A protein surface that mixes arginines and lysines with aromatic rings poses a double problem: a binder must accommodate charges that are costly to remove from water while fitting closely against the nonpolar groups beside them. The site considered here, on an ASCH domain-containing protein from Desulfovibrionaceae, is such a surface, and the binder is a nanobody. All structures and outcomes come from computation, and none from an assay.

The target sequence is: MKKERPLFMTLKTEHYMPFRSGEKRYEIRPYGARWNEETCRIGRLASVSHGYQKKGRLIRVVTDFKKISGSLLMEADKVAVKAIWGAEALEKEYALTYC

The starting nanobody is: QVQLVESGGGLVQPGGSLRLSCAASRSISRIYIVGWYRQAPGKERESVASHFIDGSTDYADSVKGRFTISRDNAKNTVYLQMNSLKPEDTAVYYCTTDDDEDPELSWGQGTQVTVSS

Predicted structure:
């Protein structure tokens, strides 16, 4: 059987700090082979990392997962995904991983 | 998966400069984060620099102000410009991306940087 490691979630500073404080409870990534129902399985441990730094990594448990169209995201999330993935971001599907 | 090949290391004197390259096997323009790690003999691997898809960067305190990470999407290459090198920078340097589920388990041969008088 394949050994299961924590889901590795890299965050830039402005997203990591709210996650650490508890203000942010989910992360948004493009839905696909890296981010899907199997890789983000409920009950899997997640390592929330500040970039690639080992210091300060948060250990969480995946509590929920949603596949959602970019056009159906909350407005603040639409702004964030466009800033990160560009103008065509709302035409894609996203993995919302709660932990 | 993206395959990564590091190059550009060498022997330099303190105060010198080197530019490391990391050639990617396919486009890196949509990769969320790329980065450089290093590992000195007898020490744990440590993060050196990260470059996010939106252009923001992060550096270890020990290299801040001396090292600059960048990526050239047209050449599918990640760079680490290292200036004002110190003996403490001696290590094997590795590049990584988050295209793999766990980049800490997937790293190449690296490129040796040796800083000594």

Residues are numbered sequentially along each chain, without an antibody numbering scheme. Every edit is made in the nanobody, and each design is compared with the incumbent, the best design up to that point.

The predicted outcome of V34I with P103A for engagement of the target is a loss. In the starting incumbent, V34 of CDR1 only grazes target Y52, while P103 of CDR3 rests against target F8. The edited nanobody has no reliable bound pose. Alanine removes a ring that both packs and restrains the loop, but the cost cannot be assigned to either edit alone.

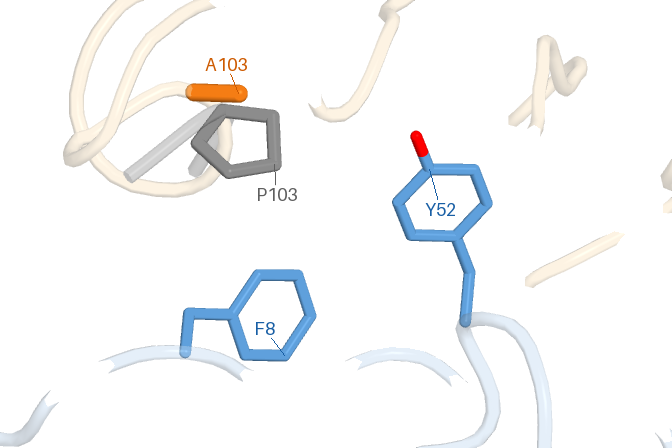
P103A near target F8 and Y52, with the old side chain in gray, the new one in orange and target residues in blue. In every panel, a dashed line is a polar contact in that particular model; the text counts only contacts that most of the models share.

The pair T97L and E101F, both in CDR3, is predicted to be a neutral change. Position 97 brushes target Y52 with either side chain. Position 101 gives up a salt bridge to target R44 and packs against target P30 instead. Elsewhere, binder E44 gains a salt bridge to target K54 and binder P103 leaves target F8. Gains and losses may cancel, and the incumbent stays.

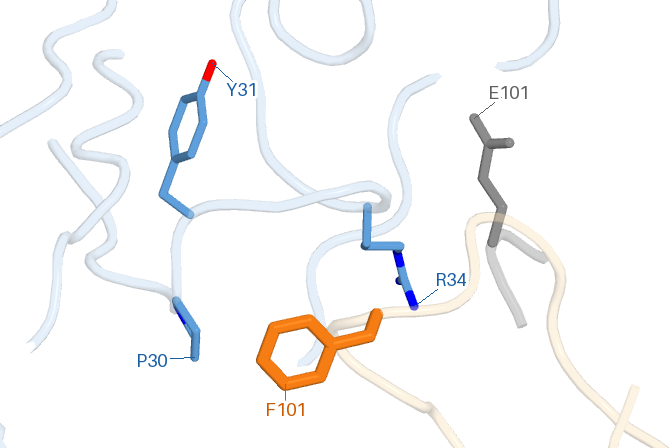
E101F with target P30, Y31 and R34, the old binder overlaid on the new pose.

If the nanobody is edited by G35P, it is expected to bind less strongly. G35, at the end of CDR1, makes only marginal contact with target Y52, yet the proline variant cannot be placed with confidence. Proline restricts the backbone and removes an amide hydrogen, so the damage may lie in the nanobody's own conformation.

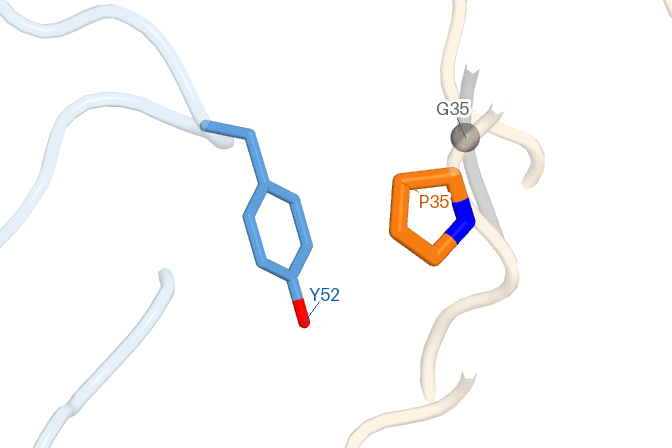
G35P beside target Y52.

Should P103D be made, modelled recognition of the target deteriorates. The proline's contact with target F8 gives way to no dependable pose. A carboxylate is a poor partner for the face of a phenyl ring, and aspartate also frees a backbone that proline holds rigid; either could contribute.

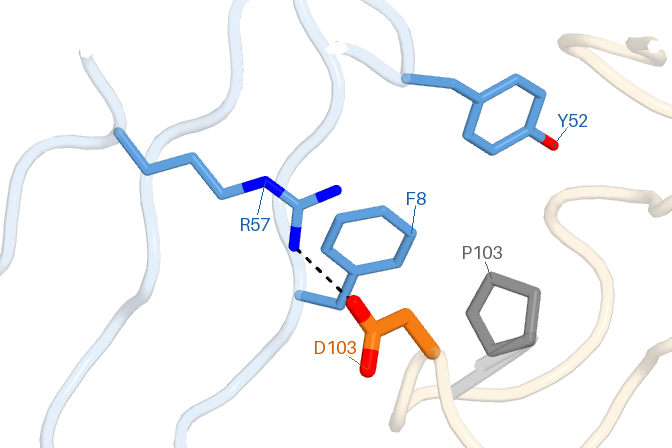
P103D with target F8, Y52 and R57.

For E101W, the computed outcome is a loss. The glutamate forms a salt bridge with target R44, whereas the tryptophan design has no credible pose. Lost charge is an incomplete explanation, since phenylalanine is tolerated here alongside T97L. The larger indole may be harder to accommodate.

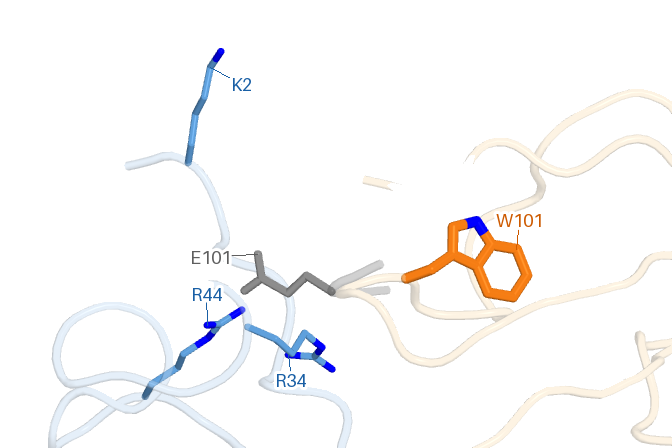
E101W with target K2, R34 and R44.

The design carrying I31H and D100E is predicted to be a better binder. Position 31 in CDR1 has no persistent target contact before or after. In CDR3, D100 scarcely reaches target R34, but E100 packs against target R34, T39 and R44, forms a salt bridge with R44, and makes a backbone-to-backbone hydrogen bond with target F8.

The neighbouring acids change partners as well: binder E101 moves from target R44 to R5, and binder D98 loses its salt bridge to target R29. Glutamate's extra methylene plausibly lets the loop settle among the arginines, although neither edit is tested alone. Both pass into the new incumbent.

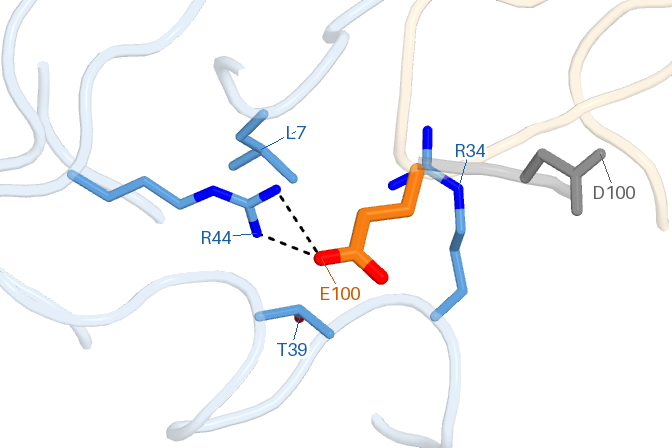
D100E with target L7, R34, T39 and R44, the old binder overlaid on the new pose.

If this incumbent is edited by P103D, it is expected to bind far less strongly. P103 now lies against both F8 and Y52 of the target, and aspartate again leaves no trustworthy pose. The rearranged loop apparently still needs a rigid, nonpolar residue here, however basic the surrounding surface.

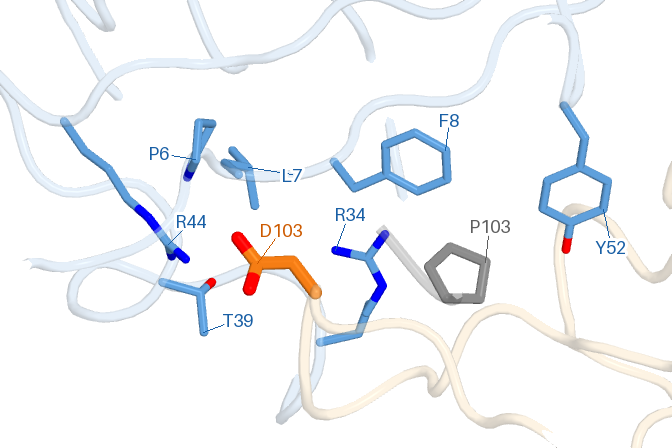
P103D overlaid on the earlier pose, with target residues including F8, R34, R44 and Y52.

Should P103D be combined with L105F, predicted recognition deteriorates sharply. In the incumbent, L105 of CDR3 packs against target R5 and P103 against the two target rings; the variant yields no convincing complex. Because P103D alone causes a comparable loss, this shows only that the phenylalanine does not rescue it.

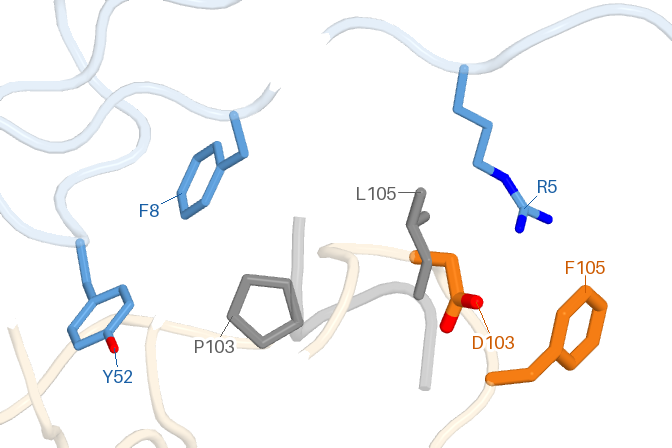
P103D and L105F overlaid on the earlier pose, with target R5, F8 and Y52.

The outcome of F52L with D99W is a large predicted loss. Binder F52 in CDR2 covers target L11, K12 and G51, and D99 in CDR3 has a backbone hydrogen bond to target R34. No reliable pose remains. Leucine offers less flat surface, and tryptophan replaces an acid with bulk near an arginine, but the two effects cannot be separated.

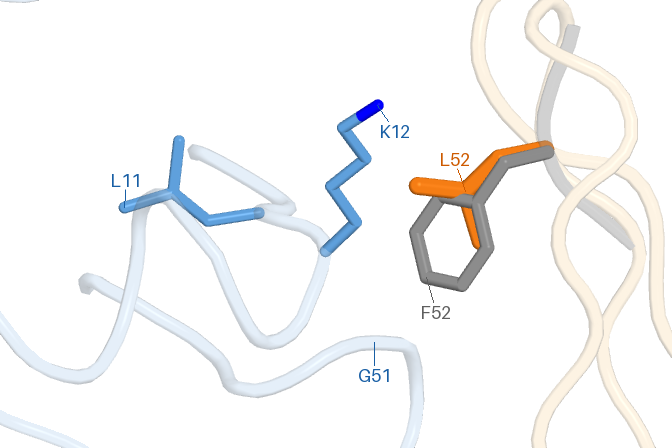
F52L overlaid on the earlier pose, with target L11, K12 and G51.

T96R is modelled as a worse binder. Both side chains at this CDR3 position pack against target Y52, and binder D102 even gains a salt bridge to target R5. However, the hydrogen bonds involving the backbone between binder T97, D99 and E100 and target Y52, R34 and F8, respectively, disappear. The long, positive arginine may displace the loop from a surface that is itself basic.

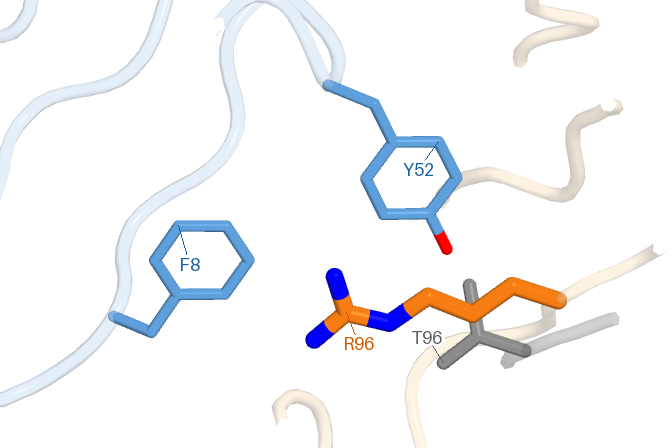
T96R with target F8 and Y52.

If the incumbent is edited by D58I, it is expected to bind more strongly. D58 in CDR2 hydrogen bonds to target Q53; isoleucine instead packs against target H50 and Q53, and framework residue S47 also comes to rest on Q53. Nonpolar packing here seems worth more than an exposed hydrogen bond, for which water competes.

In CDR3, D98 gains hydrogen bonds to target T10 and Y52, while the same three backbone bonds lost with T96R are lost again. Their absence alone therefore does not decide an outcome. D58I is carried forward.

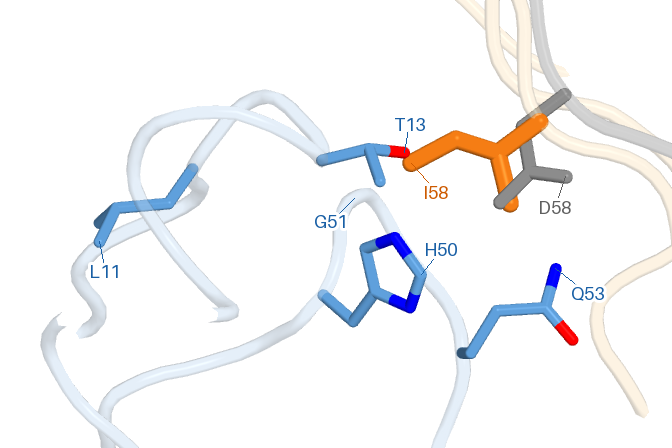
D58I with target L11, T13, H50, G51 and Q53.

Should I58E follow, computed recognition deteriorates. The glutamate leaves target H50 and Q53 for K12 and T13, hydrogen bonding to T13. The three CDR3 backbone bonds return, but binder F52 loses its packing on target L11, and binder Y32 its packing on target I84. The new polar contacts appear not to repay the lost nonpolar ones, and isoleucine stays.

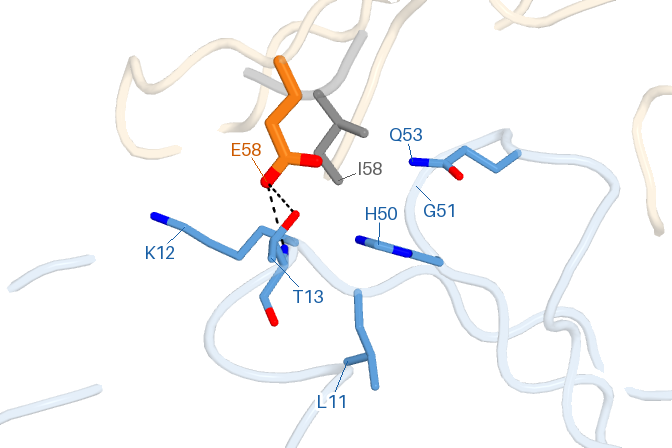
I58E with target residues including K12, T13, H50 and Q53.

For L105V, the predicted outcome is an improvement. In the incumbent, L105 packs against target F8 and Y52, whereas valine makes no lasting target contact, and binder D98 also loses its hydrogen bonds to target T10 and Y52. The contacts do not explain the gain, though a shorter side chain might leave CDR3 more room. The valine design becomes the incumbent.

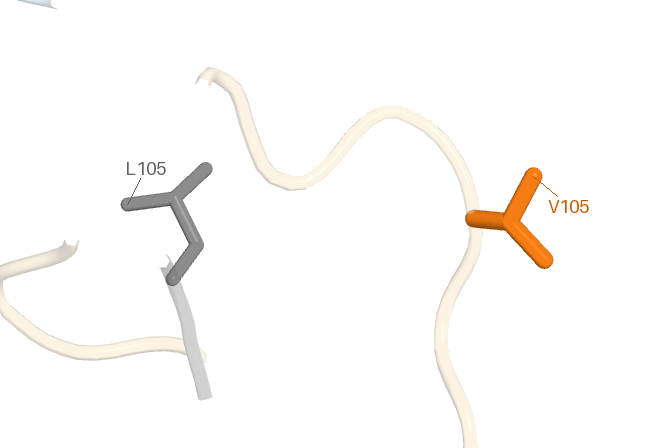
L105V, the old binder overlaid on the new pose, with no target residue close enough to be drawn.

Y32T is computed to give a worse binder. The CDR1 tyrosine packs against target R29 and W85, while threonine just reaches R29. An aromatic ring can lie against both an arginine and an indole, and threonine is probably too short to serve the two together.

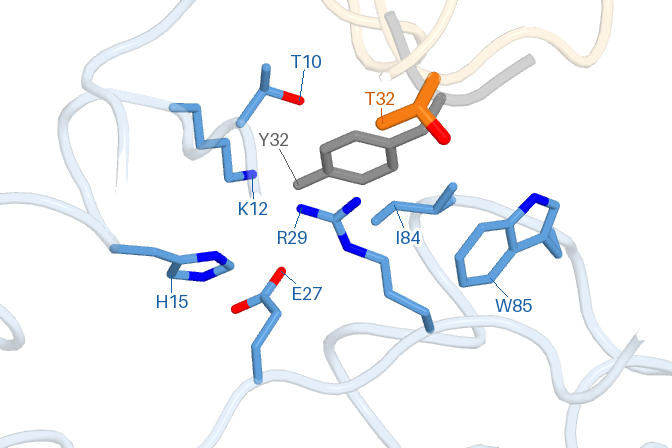
Y32T with target residues including R29, I84 and W85.

If the nanobody is edited by D98Q, it is expected to bind much less strongly. In this incumbent, D98 of CDR3 forms a salt bridge with target R34, and the glutamine variant has no dependable pose. Glutamine can still hydrogen bond, but it is longer and uncharged, and either difference could matter.

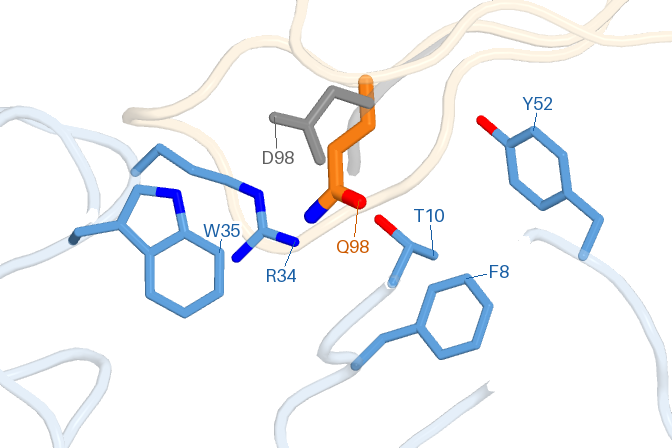
D98Q overlaid on the earlier pose, with target F8, T10, R34, W35 and Y52.

Should I58F be made, modelled recognition deteriorates severely. The isoleucine's packing against target H50 and Q53 is replaced by no confidently placed complex. Taken with aspartate and glutamate, this suggests that position 58 needs a particular shape as well as nonpolar character, and that a rigid ring does not fit.

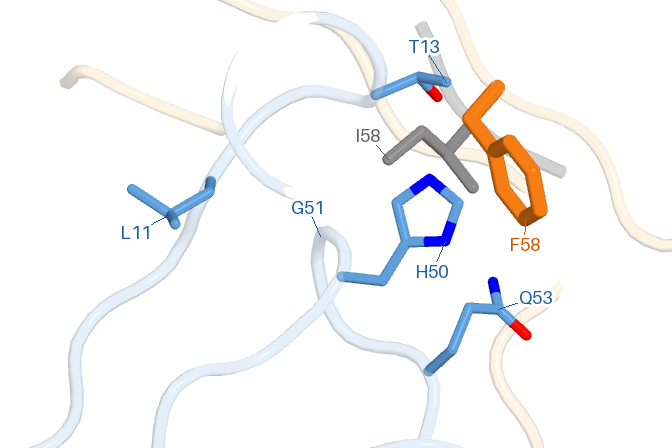
I58F with target L11, T13, H50, G51 and Q53.

The computed outcome of I33Y is a large loss. I33 in CDR1 nestles among target T10, G51 and Y52, and with tyrosine no credible pose is found. Since glycine has no side chain, the nanobody comes close to the target backbone here, probably leaving little space for a phenol ring.

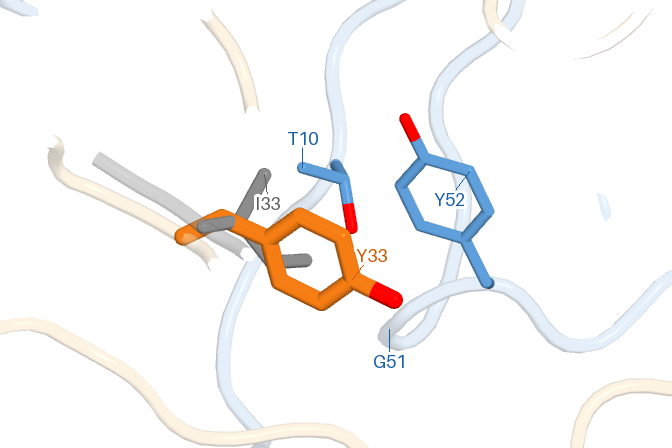
I33Y with target T10, G51 and Y52.

D98S is predicted to be a far worse binder. The salt bridge to target R34 is no longer possible, and no reliable pose emerges. With both a shorter and a longer neutral polar residue faring badly, the missing negative charge is the simplest shared explanation.

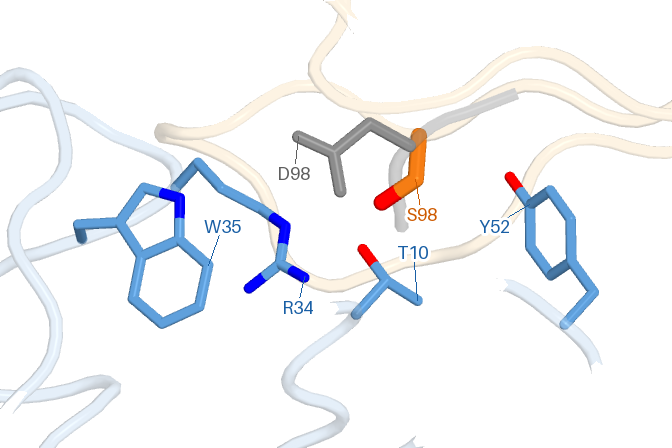
D98S overlaid on the earlier pose, with target T10, R34, W35 and Y52.

If the incumbent is edited by I33W, it is expected to bind far less strongly. Isoleucine's fit against target T10, G51 and Y52 again gives way to no trustworthy pose. Tryptophan and tyrosine together point to a limit on size at this position.

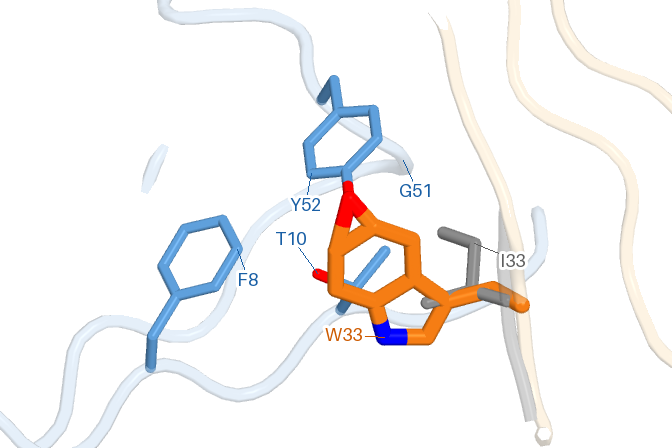
I33W with target F8, T10, G51 and Y52.

The best design overall carries I31H, D58I, D100E and L105V. It is predicted to bind far better than the starting nanobody, with a confidently modelled interface.

Its sequence is: QVQLVESGGGLVQPGGSLRLSCAASRSISRHYIVGWYRQAPGKERESVASHFIDGSTIYADSVKGRFTISRDNAKNTVYLQMNSLKPEDTAVYYCTTDDEEDPEVSWGQGTQVTVSS

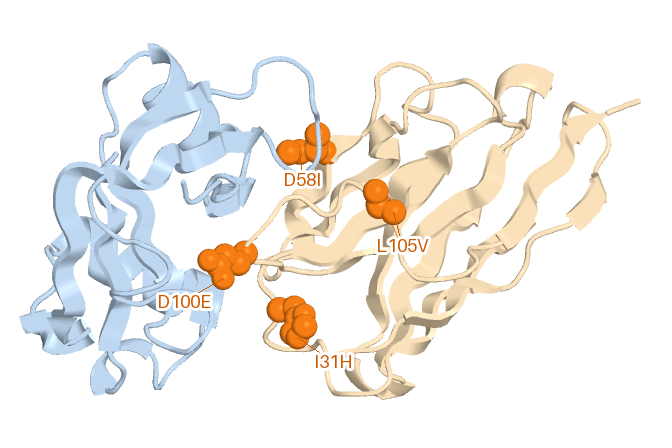
The final complex, with the target in pale blue, the binder in pale orange and the side chains that differ from the start as orange spheres.

The predictions favor a binder that meets this target with closely fitted nonpolar side chains around Y52 and an acidic CDR3 among the arginines. The packing comes from a compact isoleucine at 33 against target T10, G51 and Y52, another at 58 against target H50 and Q53, an aromatic ring at 32 across target R29 and W85, and proline at 103 on target F8. Binder F52 covers target L11, K12 and G51, although its contribution is never isolated. Among the acids, D98 pairs with target R34 and E100 reaches target R44, supported by E101 at target R5 and D102 at target R57. At 105, valine is preferred to leucine despite making no steady contact.

The same predictions argue against large rings at 33 or 58, neutralizing 98, shrinking 32, and introducing proline at 35, arginine at 96 or tryptophan at 101. They also disfavor acids at 58 and 103: even on this basic surface, negative charge appears useful where it meets a positive partner and costly where it takes the place of close packing.